# Minibinder mutants against a Streptomyces WXG100 protein

The target was a WXG100 family type VII secretion target from Streptomyces.

Target sequence: MAGDLNISAGELRASAGAADSLVTDLRPSLKKAVEDLTAASASFRDWSAGPRMEETADGWGTALGTLCDNLSQHAQGMRLLANGRDIMEQEVLDSFRGW

Starting binder, the first reference: SKLEKLLDEIKDVAEDFIDDVKKAELDELEDIFLDFLEKMKDKRKDLEELFIDASPEDKKKIKYLHKAVSSKIEFQTLAYKYIAIIQKVVDANN

Predicted structure:
């Protein structure tokens, strides 16, 4: 039980780092994919399907952008929990030292 | 035309994926991304086959669509790898 407290803070920060790395890698790739789809939709402008293709591209980009944002918020939450655990642990240590 | 039909099919795959992601629990995302990847790779192959005998005008359209589908596949492949990692980390912390 005591070992879980120390490991949990470290694991929470490792999880936050993994989530941040994921979002950092995903955002430029998502931007490129949306840009390539936008270029493709422009090539189909003379077809009735062109505007529908652009609408689907916007929806796809928005849905995955929201996923990236959710992952980033998850990372922030894990860091806040890890910080709270460090503060509580230091307060316990300080209460012992005061004697 | 075959190209117009294929474009509609690609659109339908993307719309189904959007709906699935919006409804998904975290532990469902891996399968949703794999299903999308399989279907998009099939459509990319269909584009490559259609390209062979396409008119010069359609070849230009197919090249742009093939690039866009390829970029989606690249993004989804990267995301799939990291979703699996994130799920394991979340499971270990819960």
């Amino acid at each position: 039980m005591a070992g879980d407290l120390n490991i949990s803070a470290g694991e929470l920060r490792a999880s936050a780092g993994a989530a941040d790395s994921l979002v950092t890698d995903l955002r430029p790739s998502l931007k490129k994919a949306v840009e390539d789809l936008t270029a493709a939709s422009a090539s189909f402008r003379d077809w009735s399907a062109g505007p529908r293709m652009e609408e689907t591209a916007d929806g796809w980009g928005t849905a995955l952008g929201t996923l990236c944002d959710n992952l980033s918020q998850h990372a922030q939450g894990m860091r806040l929990l890890a910080n709270g655990r460090d503060i509580m642990e230091q307060e316990v240590l300080d209460s012992f030292r005061g004697w | 035309s075959k190209l117009e039909k294929l474009l509609d099919e690609i659109k339908d795959v993307a719309e189904d994926f959007i709906d699935d992601v919006k409804k998904a629990e975290l532990d469902e995302l891996e399968d949703i991304f794999l299903d999308f990847l399989e279907k998009m790779k099939d459509k990319r192959k269909d584009l490559e086959e259609l390209f062979i005998d396409a008119s010069p005008e359609d070849k230009k359209k197919i090249k742009y669509l093939h690039k866009a589908v390829s970029s989606k596949i690249e993004f989804q492949t990267l995301a799939y790898k990291y979703i699996a990692i994130i799920q394991k980390v979340v499971d270990a912390n819960n």

All structures and binding effects here are model predictions, and experiments might show otherwise.

## 1. Ser71 to Arg, Glu74 to Gln, Tyr82 to Met

In binder helix 3, Ser71 hydrogen-bonded to target Lys32 and Asp36, Glu74 grazed target Ser29 and Lys32, and Tyr82 rested on target Leu22. The mutant came out behind the reference in the prediction. It could not be placed reliably, and no single mutation could be blamed.

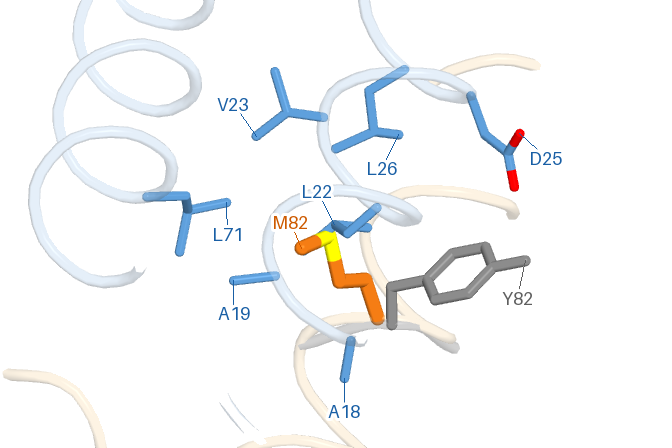
Tyr82 to Met, overlaid on the reference pose, with the old side chain gray, the new one orange and target residues, including Leu22, blue. These views use one predicted model apiece and draw its polar contacts as dashes; the text follows the consensus of the predictions, so the two can differ.

## 2. Lys61 to Glu

Binder Lys61, in helix 3, formed a salt bridge with target Asp46, hydrogen-bonded to the target's Ser43 backbone and lay against its Phe44 and Trp47. Glutamate was predicted to destabilize the complex. The pose was uncertain, but the reversed charge probably repelled Asp46.

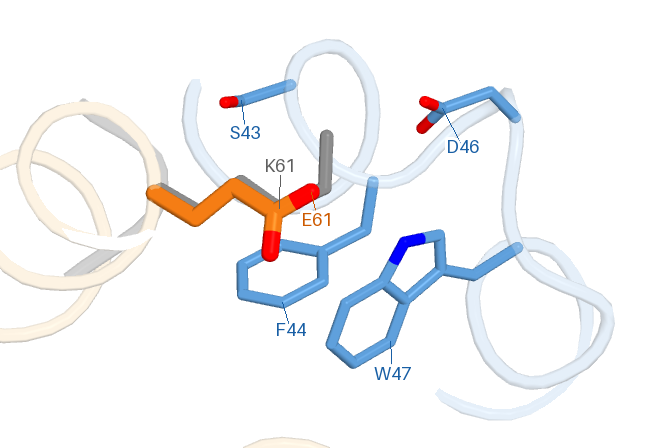
Lys61 to Glu, overlaid on the reference pose near target Asp46.

## 3. Ser1 to Asn, Lys61 to Ile

The binder's terminal Ser1 only brushed target Trp47, while Lys61 paired with target Asp46. This mutant came out behind in the prediction, without a dependable pose. Isoleucine cannot make lysine's polar bonds, a plausible cause, although the mutations were not separated.

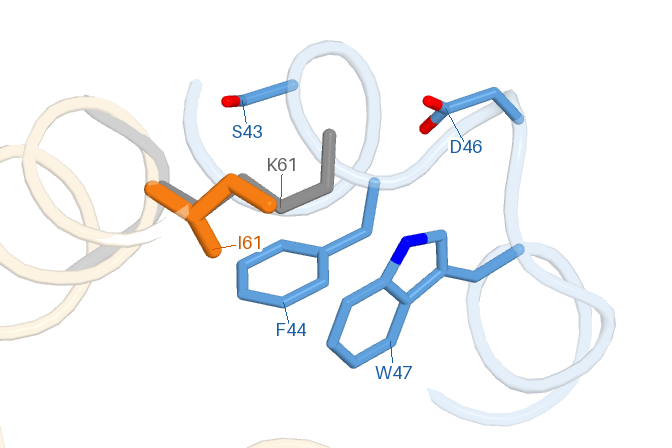
Lys61 to Ile, overlaid on the reference pose near target Phe44 and Asp46.

## 4. Tyr82 to Leu

Binder Tyr82 leaned on target Leu22. Leucine was predicted to stabilize the complex greatly, and this mutant became the reference. Leu82 nestled among target Ala19, Leu22, Val23, Leu26 and Leu71, and binder Phe75 gained contacts with target Ser29 and Cys68. The nonpolar patch apparently suited leucine better than a bulky ring with a hydroxyl.

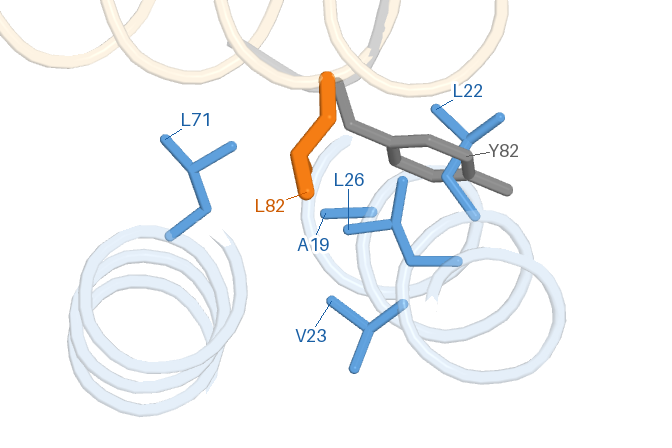
Tyr82 to Leu near target Leu22 and Leu71, with the old binder overlaid on the new pose.

## 5. Lys67 to His, Leu82 to Val

In binder helix 3, Lys67 touched target Asp36 and Leu82 filled the nonpolar patch. The pair came out behind in the prediction. His67 hydrogen-bonded to Asp36, but Val82 missed target Ala19 and Leu26. Valine may have been too short, though its effect was not isolated.

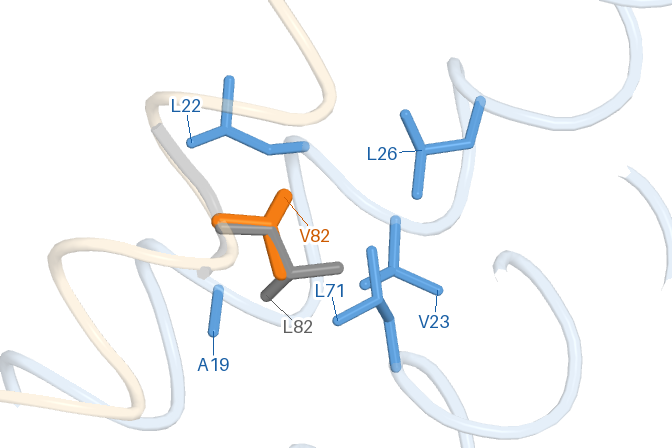
Leu82 to Val among target Ala19, Leu22 and Leu26.

## 6. Tyr64 to Lys, Phe75 to His, Leu82 to Tyr

Along binder helix 3, Tyr64 covered target Ala39, Ala40 and Ser43, Phe75 sat among target Leu26, Leu30, Trp60 and Leu64, and Leu82 occupied the neighboring patch. These mutations were predicted to destabilize the complex severely. No trustworthy pose emerged, but putting more polar rings into two hydrophobic sites was probably costly.

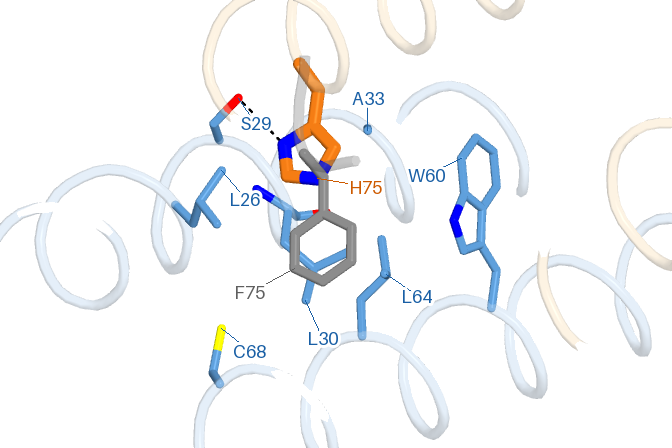
Phe75 to His among target Leu26, Leu30, Trp60 and Leu64.

## 7. Lys11 to Leu, Ala14 to Ile

In binder helix 1, Lys11 held its positive charge near target Arg52, and Ala14 made no lasting contact. The mutant came out ahead in the prediction and became the reference. Leu11 met target Arg52, Met53 and Thr56, Ile14 reached target Thr56 and Trp60, and binder Asp8 and Asp12 formed salt bridges with Arg52. Reduced repulsion and added nonpolar contact may both have helped.

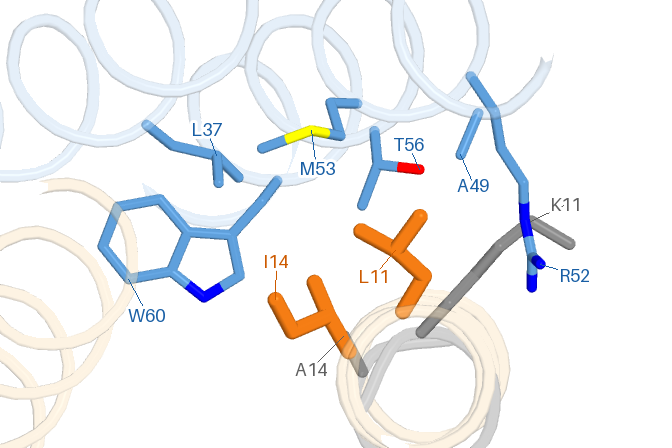
Lys11 to Leu and Ala14 to Ile, facing target Arg52, Met53, Thr56 and Trp60.

## 8. Leu3 to Phe, Ile18 to Thr

Also in binder helix 1, Leu3 touched target Phe44 and Trp47, and Ile18 touched target Gly59 and Trp60. The prediction put this mutant level with the reference, which was kept. Phe3 retained both partners and Thr18 only Trp60, a loss that new contacts nearby may have offset.

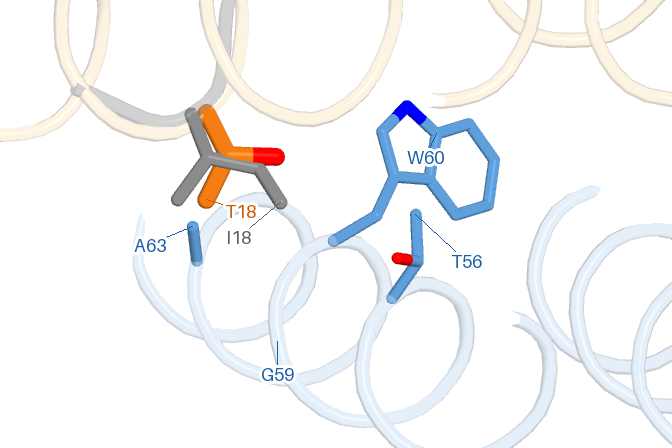
Ile18 to Thr beside target Gly59 and Trp60.

## 9. Leu3 to Met, Lys67 to Asn

Binder Leu3 lay against target Phe44 and Trp47, and Lys67 against target Asp36. Predicted stability hardly changed, so the reference stayed. Met3 kept both aromatic neighbors and Asn67 hydrogen-bonded to Asp36. Position 3 seemed to accept varied nonpolar shapes.

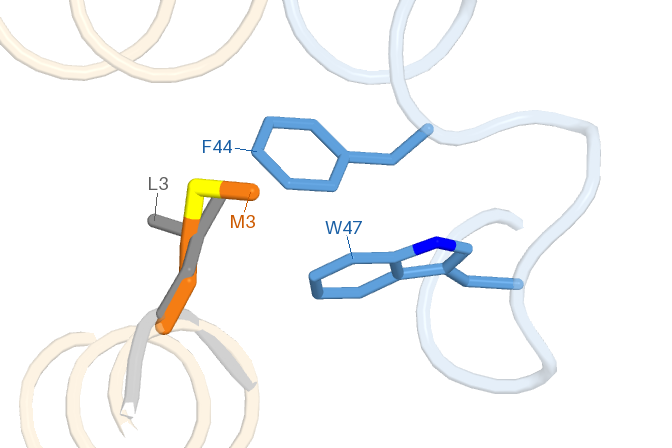
Leu3 to Met beside target Phe44 and Trp47.

## 10. Glu15 to Asp, Leu65 to Lys

Binder Glu15, in helix 1, made a salt bridge to target Arg52 and a hydrogen bond to target Thr56, while Leu65, in helix 3, touched target Phe44. The mutant came out about even in the prediction and was not kept. Asp15 preserved both bonds. Lys65 contacted target Phe44 and Met53, its hydrocarbon stem perhaps standing in for leucine.

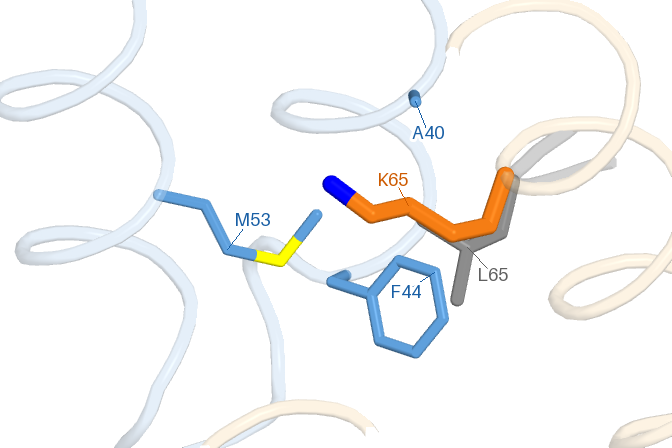
Leu65 to Lys near target Phe44 and Met53.

## 11. Ile83 to Val

Ile83, in binder helix 3, rested on target Leu71. Shortening it was predicted to be roughly neutral, and the reference stood. Valine still reached Leu71, suggesting that the extra carbon added little.

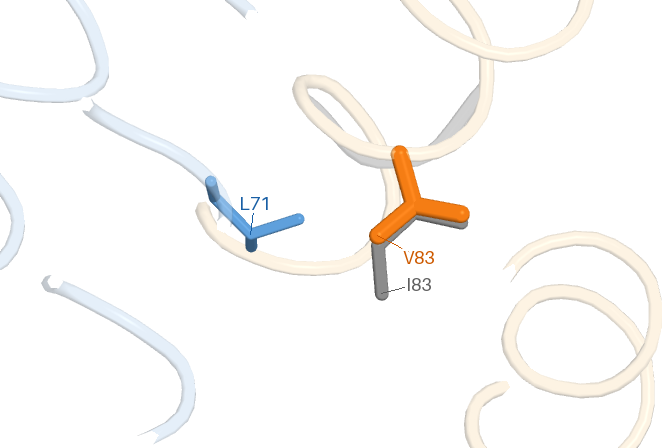
Ile83 to Val beside target Leu71.

## 12. Leu65 to Ile

Binder Leu65 adjoined target Phe44. Its isomer came out level in the prediction and was not adopted. Ile65 held the same contact, so the position of the branch apparently mattered little.

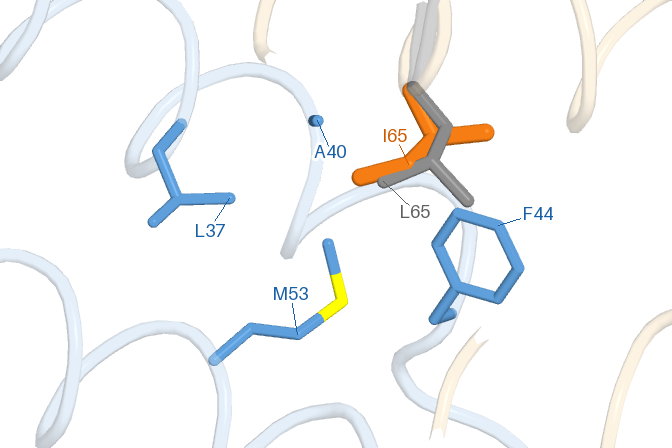
Leu65 to Ile near target Phe44.

## 13. Ile18 to Val, Tyr64 to Gln

Binder Ile18 contacted target Gly59 and Trp60, and Tyr64 contacted target Ala40 and Ser43. With little change in predicted stability, the reference remained. Val18 kept only Trp60 and Gln64 only Ala40, which suggested that the lost contacts were minor.

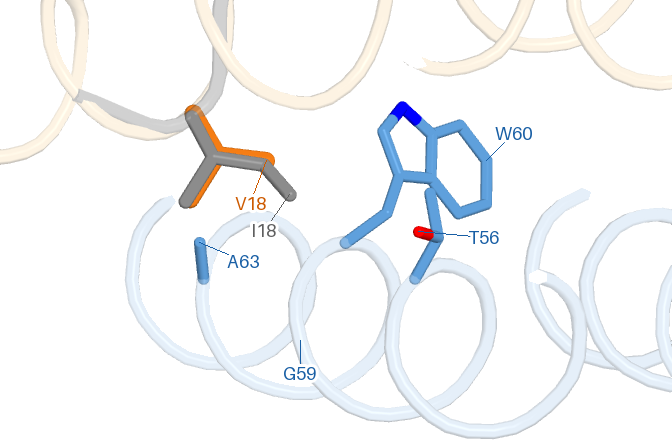
Ile18 to Val beside target Gly59 and Trp60.

## 14. Leu78 to Asp

Leu78, in binder helix 3, sat against target Asp25. The mutant came out neither ahead nor behind in the prediction and was set aside. Asp78 just skimmed target Leu22 and Leu26, so its charge may have stayed exposed to water at the interface's edge.

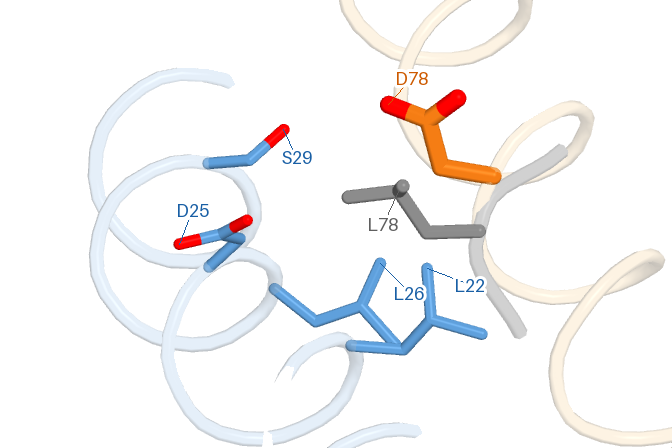
Leu78 to Asp near target Leu22, Asp25 and Leu26.

## 15. Asp12 to Gln, Tyr64 to Val

Binder Asp12 formed a salt bridge with target Arg52, and Tyr64 lay over target Ala40 and Ser43. The prediction was a near tie, leaving the reference in place. Gln12 scarcely reached Arg52, and Val64 retained Ala40. Binder Asp8 and Glu15 probably satisfied the arginine on their own.

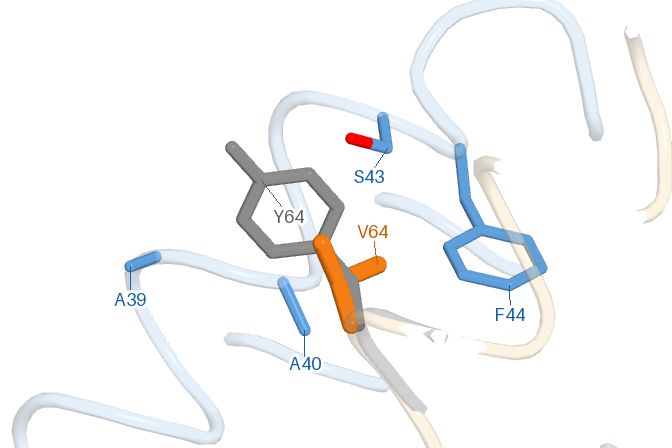
Tyr64 to Val near target Ala40 and Ser43.

## 16. Leu7 to Ala, Tyr64 to Ala, Gln76 to Thr

In binder helix 1, Leu7 touched target Phe44, Ala49 and Met53. In helix 3, Tyr64 covered target Ala40 and Ser43, while Gln76 hydrogen-bonded to target Trp60 and touched target Leu64. Together the mutations were predicted to stabilize the complex, giving a new reference.

Ala7 kept Phe44, Ala64 kept Ala40, and Thr76 only grazed Trp60. Binder Leu11, Val21 and Lys22 gained contacts with target Ala49, Leu67 and Ala63, respectively. Smaller side chains may have let the helices settle differently, but the contacts did not clearly explain the gain.

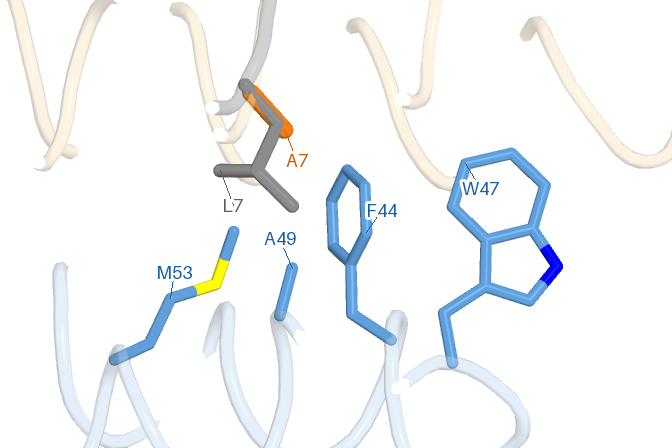
Leu7 to Ala near target Phe44, Ala49 and Met53.

## What the target wants from a binder

The best design combined mutants 4, 7 and 16 and came out far ahead of the start in the prediction.

Final binder: SKLEKLADEILDVIEDFIDDVKKAELDELEDIFLDFLEKMKDKRKDLEELFIDASPEDKKKIKALHKAVSSKIEFTTLAYKLIAIIQKVVDANN

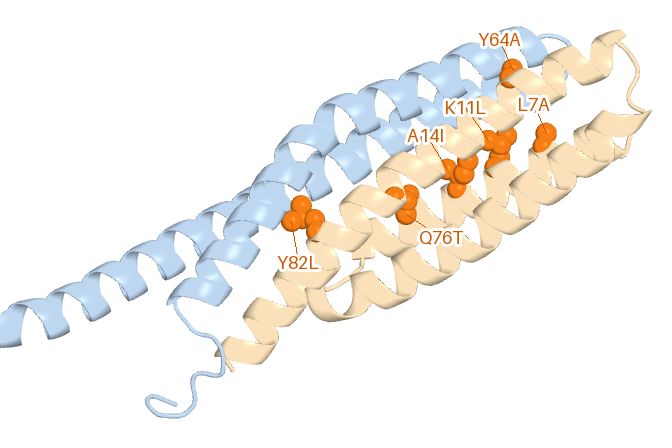
The final complex, with the target pale blue, the binder pale orange and side chains that differ from the start as orange spheres.

On binder helix 3, the predictions most clearly favored leucine over tyrosine at 82, facing the nonpolar patch around target Leu22 and Leu71. They also favored keeping lysine at 61 beside target Asp46 and, less directly, phenylalanine at 75 and serine at 71. On helix 1, they favored the nonpolar pair Leu11 and Ile14 against target Met53, Thr56 and Trp60, with acidic neighbors for target Arg52.

Smaller residues at binder positions 7, 64 and 76 were favored as a set, while 3, 12, 15, 18, 65, 78 and 83 tolerated the mutations tried. The predictions argued against glutamate at 61 and, from combined mutations only, against isoleucine at 61, histidine at 75, valine at 82 and a positive charge at 11.